# Substitutions in a nanobody against a DUF6894 protein

A glutamine on a helix, with acidic residues nearby, is a landmark of this site on a DUF6894 family protein from an unclassified Bradyrhizobium. All three CDRs of the starting nanobody, a 113-residue VHH, reached it. Every structure and binding change described here was computed from modelled interfaces, not measured.

Target sequence: MSLFYFDIWDGESLVVDEEGLDLASRRAAEIEAALSLADIAKQLEPFDSSDGLAIIVRDASGPVSRATFIGERVRQVN

Starting nanobody: DVQLQASGGGSVQAGGSLRLSCVASQNISSFESEGWYRQVPGSQRERVALIVRRFILYAGSVEGRFTISRDNAKNSIYLQMNNLKPEDSAVYYCRAYSGSFYWGQGTQVTVSS

Folding the sequences together gives this model.
């Protein structure tokens, strides 16, 4: 088990995670980041850009992973 | 169905403080998210502070001045607003998510210079 921190970029500000989560692996932390990102995106205003929403995963040594929304408009073909 | 009742607004001079309260009709420990939004007439409602899971997201304009908190024993969500500015004048609404989004009635905050 290792302590991982999940900093959130909401498109305007960086929210530093001071508490962290004790998780089994870096892979578990990456999965937690993806799940958290989805939950946060659900709660934001419909017009917020999800391109700016990101979670930076840190451990004791610093940043180790980043989860981000990458969305592209899909044109409707008639 | 969740009912939210917001209160604590009022008039204050710039630099002053106010504490908004939002009382829920159901146990707030079950909420997936809760937060405060504000609206100036003619503009869209904007996020002020939002709790999602263990994260708290503040609007940049209120960072360091406003603090959202919960009191499960009182079924209440609070917004402590310090160092108020005229730009903070708005109607403030609390919001909760529990299967659906629920909004409180607004409480007016007026900050005079």

Residues are numbered sequentially along each chain, without an antibody numbering scheme. Each trial made substitutions in the baseline, the best nanobody so far.

## Trial 1: A59->Y and F101->H

In CDR2, A59 grazed target E12, while in CDR3, F101 packed against target Q43. Judged against the baseline, the variant's predicted hold was far looser. No reliable pose emerged, and neither substitution could be singled out.

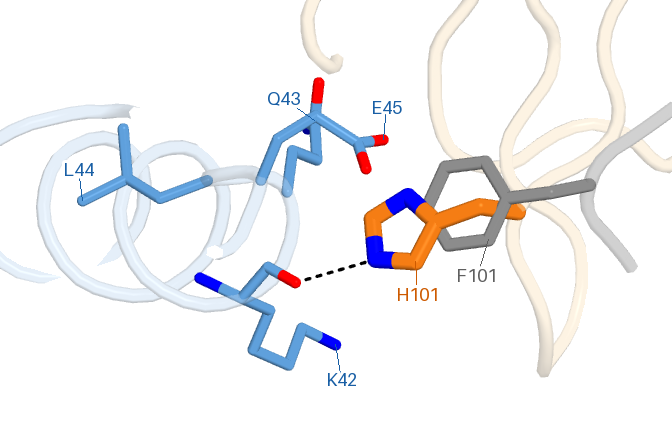
F101->H near target Q43 and E45, with the old side chain gray, the new one orange and target residues blue. Only one of the repeated predictions is pictured each time, with dashes for its possible hydrogen bonds; the text follows the consensus of the predictions, so the two can differ.

## Trial 2: A59->Y

The alanine beside target E12 was now replaced alone. The computed outcome was strongly negative for binding, again without a dependable pose. Tyrosine was thus enough to upset this baseline, perhaps because its ring did not fit the way the nanobody sat.

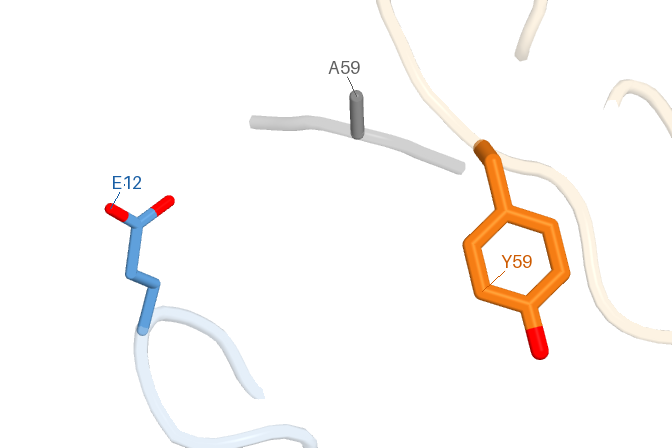
A59->Y beside target E12.

## Trial 3: V52->L and R54->I

Within CDR2, V52 rested on D39, I40 and Q43 of the target helix, and R54 formed a salt bridge with target D17 and lay against L21. The variant probably bound much worse. Its placement was uncertain, but isoleucine could not have maintained the charge pair.

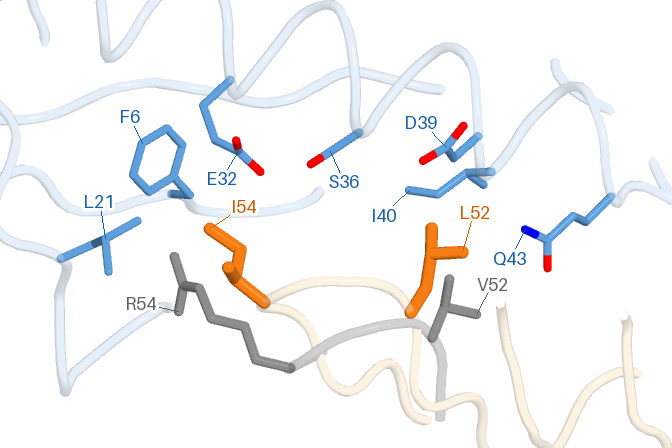
V52->L and R54->I with target L21, D39, I40 and Q43.

## Trial 4: E32->R and V52->F

The nanobody's E32, in CDR1, paired with target K42 but lay near the like-charged D39. V52 sat against the same helix. With both replaced, the nanobody was expected to bind far less avidly, and it could not be positioned reliably. Arginine may have merely exchanged repulsion from D39 for repulsion from K42, though the phenylalanine could also have been responsible.

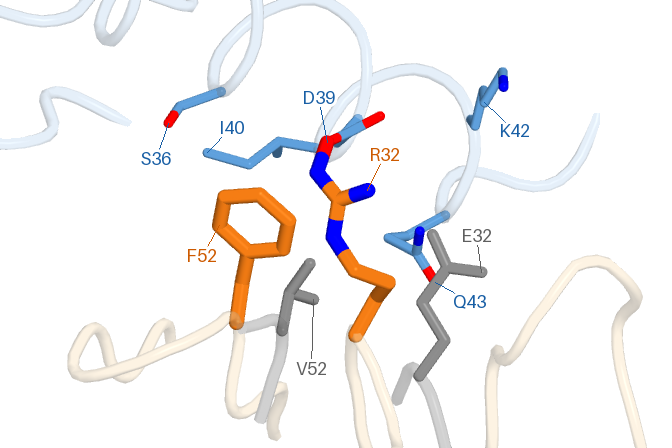
E32->R and V52->F with target D39, I40, K42 and Q43.

## Trial 5: R53->Y and F55->V

In CDR2, R53 bridged to the target's E32 and D39 and hydrogen-bonded to S36, while F55 covered F6 and I8 on the target's strands. The predicted hold was much looser, with no clear docking. Losing a positive charge and shrinking a hydrophobic side chain were both plausible causes.

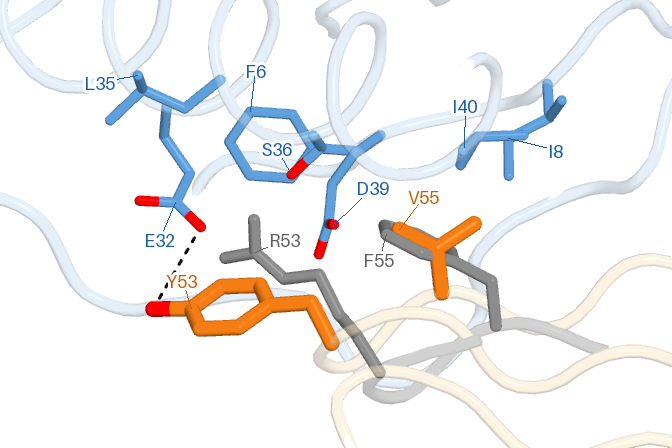
R53->Y and F55->V with target F6, I8, E32 and D39.

## Trial 6: R53->N, R95->E and F101->L

R53 engaged the acidic residues of the target helix. In CDR3, R95 hydrogen-bonded to the backbone of target Q43, and F101 packed on that residue. The computed effect on binding was sharply negative, and the pose was unresolved. Removing two arginines and adding a glutamate probably suited this acidic surface poorly.

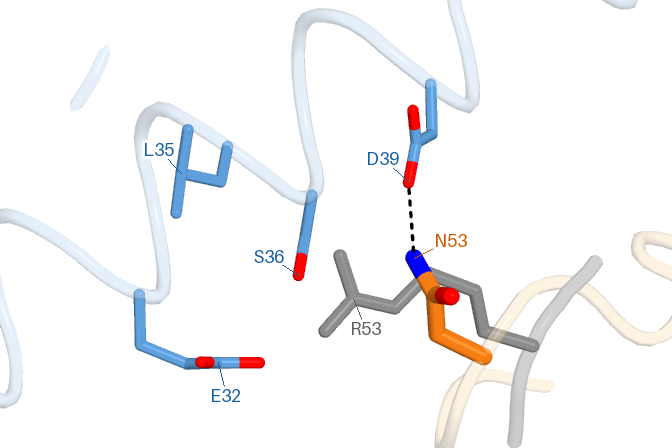
R53->N near target E32, S36 and D39.

## Trial 7: V52->L and F101->L

Both original side chains touched target Q43, and V52 also met D39 and I40. The variant was predicted to bind far worse. No trustworthy complex was available to explain why, but with charge unchanged, shape was the likelier problem.

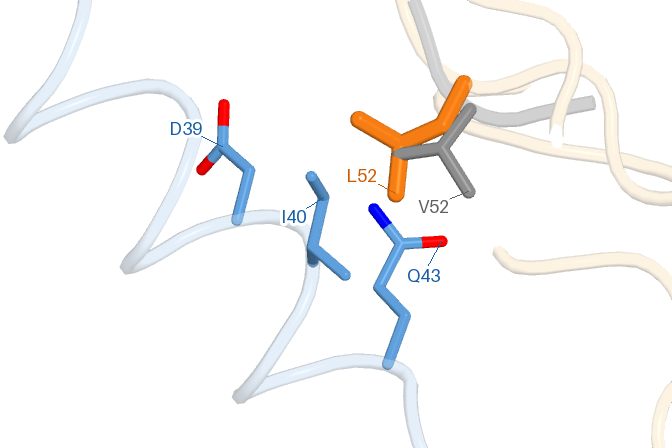
V52->L facing target D39, I40 and Q43.

## Trial 8: R54->S

This trial changed only the arginine that reached target D17 and L21. With serine, the nanobody was expected to bind much less avidly, and no convincing pose remained. Serine is short and neutral, so the result suggested that arginine's charge, reach or both mattered here.

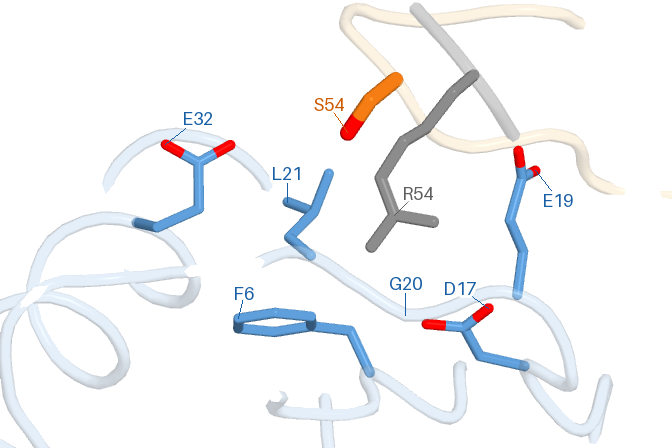
R54->S near target D17, E19 and L21.

## Trial 9: V52->Y, F55->Y and L57->F

Three CDR2 residues changed: V52 on the target helix, F55 on target F6 and I8, and L57 on I8. The predicted hold was far firmer, and the variant became the baseline.

Y52 kept valine's packing and added a hydrogen bond to target D39. Y55 hydrogen-bonded to the backbone of target F6 and lay across I8, V15 and D17, while F57 spread over I8, D10 and V15. Nearby, R54 gained packing on target D17 and E19, although the nanobody's E32 lost its bridge to K42. Broader aromatic coverage probably helped, but no single substitution could take the credit.

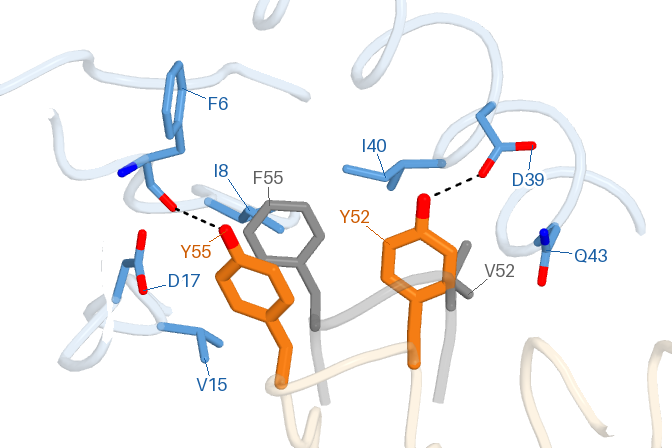
V52->Y and F55->Y with target F6, I8, V15, D39 and I40.

## Trial 10: Y55->F and F101->S

Y55 held a hydrogen bond to the backbone of target F6, and F101 still leaned on target Q43. The computed outcome was positive for binding, and both substitutions were carried forward.

F55 packed on target F6, I8, V15 and D17, and S101 hydrogen-bonded to target E45. The nanobody's E32 recovered its bridge to K42. Either a plain ring on the largely hydrophobic patch or a small hydroxyl beside the glutamate could have explained the gain.

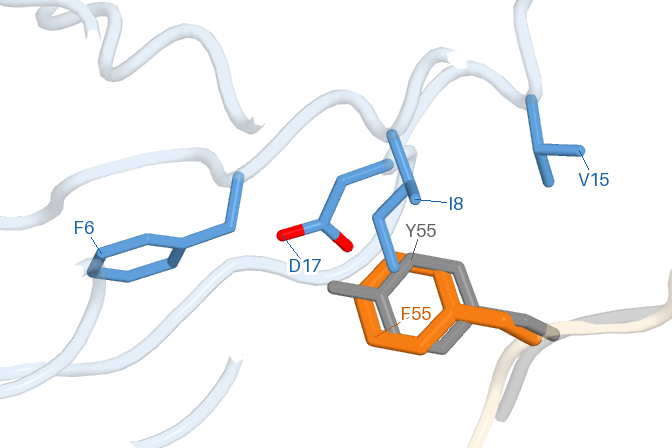
Y55->F over target F6, I8, V15 and D17.

## Trial 11: Y52->R and R95->H

Y52 packed on the target helix and bonded to D39. R95 now held target E45 by a salt bridge as well as the Q43 backbone. The variant probably bound much worse, and its orientation was unsettled. Histidine, shorter and mostly neutral, may have been a poor stand-in for R95, and a new arginine near target D39 did not rescue the design.

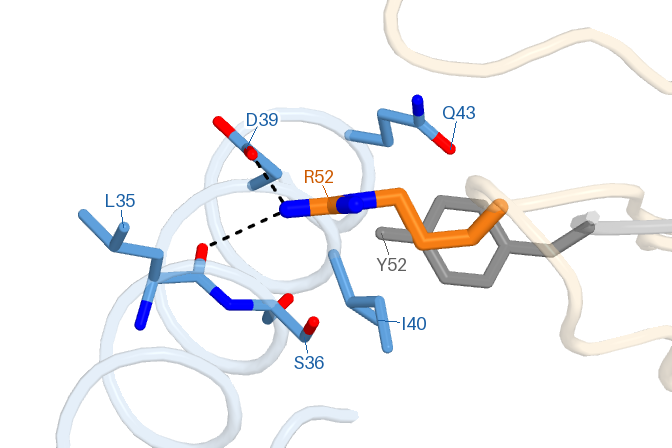
Y52->R beside target S36, D39 and I40.

## Trial 12: S33->P, F55->Y and A59->G

In CDR1, S33 hydrogen-bonded to target Q43. F55 covered the patch around target I8, and A59 brushed E12. With these substitutions, the nanobody was predicted to bind far less avidly.

P33 only packed on Q43, Y55 regained its bond to the F6 backbone, and G59 remained marginal. The nanobody's E32 lost target K42, and Y52 lost packing on D39. Since Y55 had been tolerated earlier, proline's rigidity and missing hydroxyl were plausible, though unproven, causes.

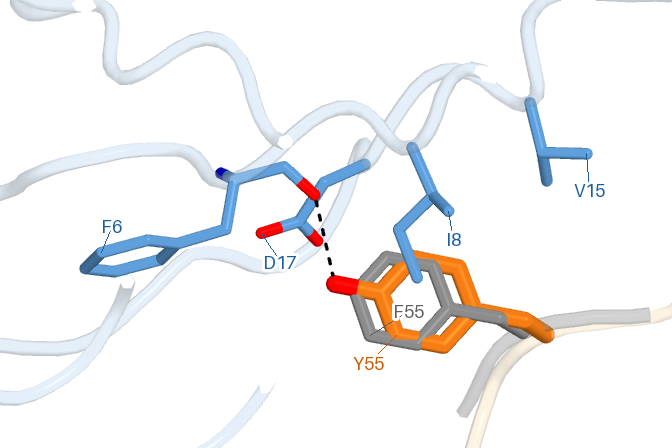
F55->Y with target F6, I8, V15 and D17.

## Trial 13: Y52->H, R54->S and R95->Y

Y52 bonded to target D39, while R54 and R95 paired with target D17 and E45, respectively. The modelled hold was much looser, and no credible pose was found. Both charge pairs were forfeited, and R54->S alone had already been damaging in the starting design.

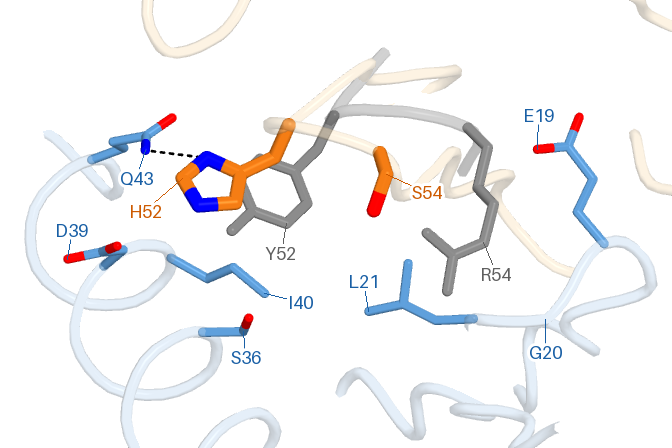
Y52->H and R54->S with target E19, L21, D39 and I40.

## Trial 14: Y52->V, F57->L and S101->Y

Y52 lay on the target helix, F57 covered target I8, D10 and V15, and S101 bonded to target E45. The computed outcome was heavily negative for binding.

V52 retained packing but lacked the D39 hydrogen bond, and L57 reached only I8. Y101 bonded to the backbone of target K42 in place of E45. The shrunken CDR2 footprint supported a role for the two rings, although position 101 confounded the comparison.

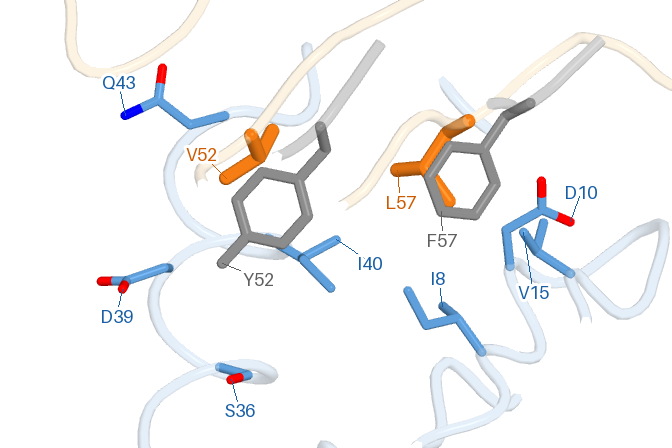
Y52->V and F57->L with target I8, D10, V15 and D39.

## Trial 15: S33->R and R53->Y

S33 bonded to target Q43, and R53 to the target's E32, S36 and D39. The variant was predicted to bind far worse and could not be docked with confidence. Net charge was preserved, which suggested that the placement of an arginine mattered, or that position 33 had little room.

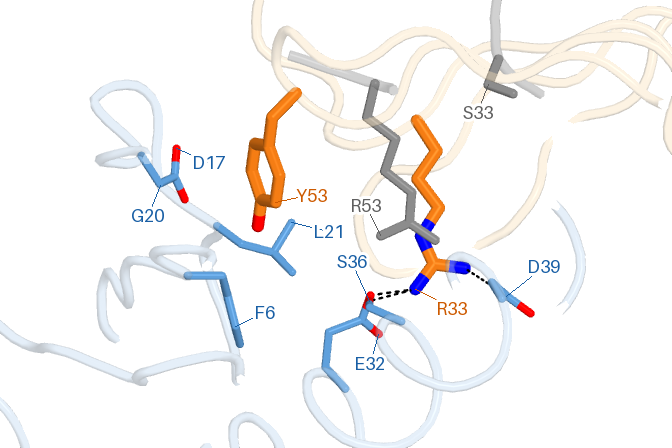
S33->R and R53->Y with target E32, S36 and D39.

## Trial 16: E32->M

The nanobody's E32 still lay between attraction to target K42 and repulsion from D39. With methionine, the nanobody was expected to bind less avidly.

M32 only skimmed target D39 and Q43. Framework Y37 also lost its contacts with target E45 and D48, and Y52 lost Q43. The salt bridge was apparently worth more than relief from the like charge.

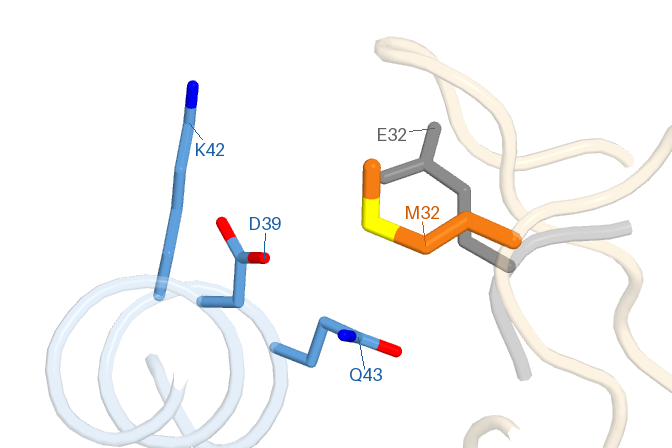
E32->M near target D39, K42 and Q43.

## Trial 17: A59->Y

A59 still made only glancing contact with target E12. Judged against the baseline, the variant's predicted hold was firmer, and the tyrosine was kept.

Y59 hydrogen-bonded to target D10 and packed along the loop at D10, E12 and S13. Framework R47 gained salt bridges to target D10 and E12, while G60 lost its backbone bond to E12 and Y52 its packing on Q43. The same substitution had fared badly in trial 2. The intervening Y52, F57 and S101 may have seated the nanobody so that the ring could fit.

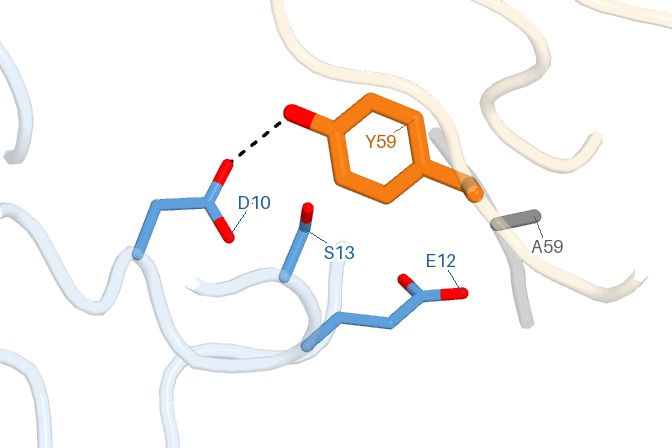
A59->Y along target D10, E12 and S13.

## Trial 18: Y97->Q

In CDR3, Y97 packed against target K42 and Q43. The computed effect on binding was strongly negative, leaving no well-defined pose. Flexible glutamine probably could not replace the flat surface that the ring offered these long side chains.

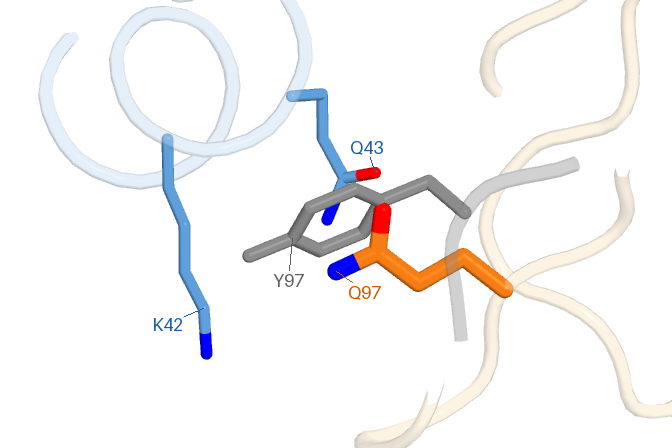
Y97->Q beside target K42 and Q43.

## Trial 19: Y52->S and R95->T

Y52 contacted target D39 and I40, and R95 held target E45 and the Q43 backbone. The variant probably bound much worse, with its placement in doubt. Both replacements could form hydrogen bonds, but were likely too short to reach the old partners.

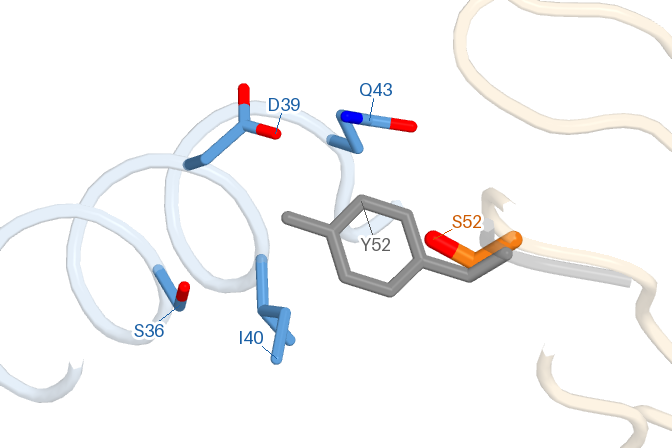
Y52->S with target D39, I40 and Q43, the variant laid onto the baseline's pose.

## The resulting design

The best design came from trial 17 and carried V52->Y, L57->F, A59->Y and F101->S. It was predicted to bind far better than the starting nanobody, with a confidently modelled interface.

Final nanobody: DVQLQASGGGSVQAGGSLRLSCVASQNISSFESEGWYRQVPGSQRERVALIYRRFIFYYGSVEGRFTISRDNAKNSIYLQMNNLKPEDSAVYYCRAYSGSSYWGQGTQVTVSS

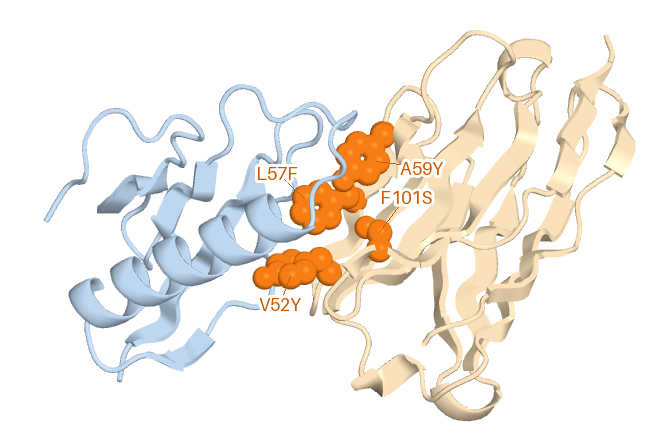
The final complex, with the target pale blue, the nanobody pale orange and side chains that differ from the start as orange spheres.

## What the target asks of a binder

The predictions favored arginines placed against the target's acidic residues: R53 at E32 and D39, R54 at D17, R95 at E45, and framework R47 at D10, E12 and D48. Of these, only R54 was tested alone, and R47 was never varied.

They also favored aromatic cover. F55 and F57 lay over target I8 and V15, and Y97 against K42 and Q43. Tyrosine supplied both packing and a hydrogen bond at position 52, facing target D39, and at position 59, facing D10, though Y59 helped only after the other changes. The preferred design kept small hydroxyl side chains at 33 and 101, for target Q43 and E45, and a glutamate at 32, for K42.

The predictions argued against neutralizing the established charge pairs, shrinking the interface rings at 52, 55, 57 and 97, or assuming that a substitution would behave alike in every baseline.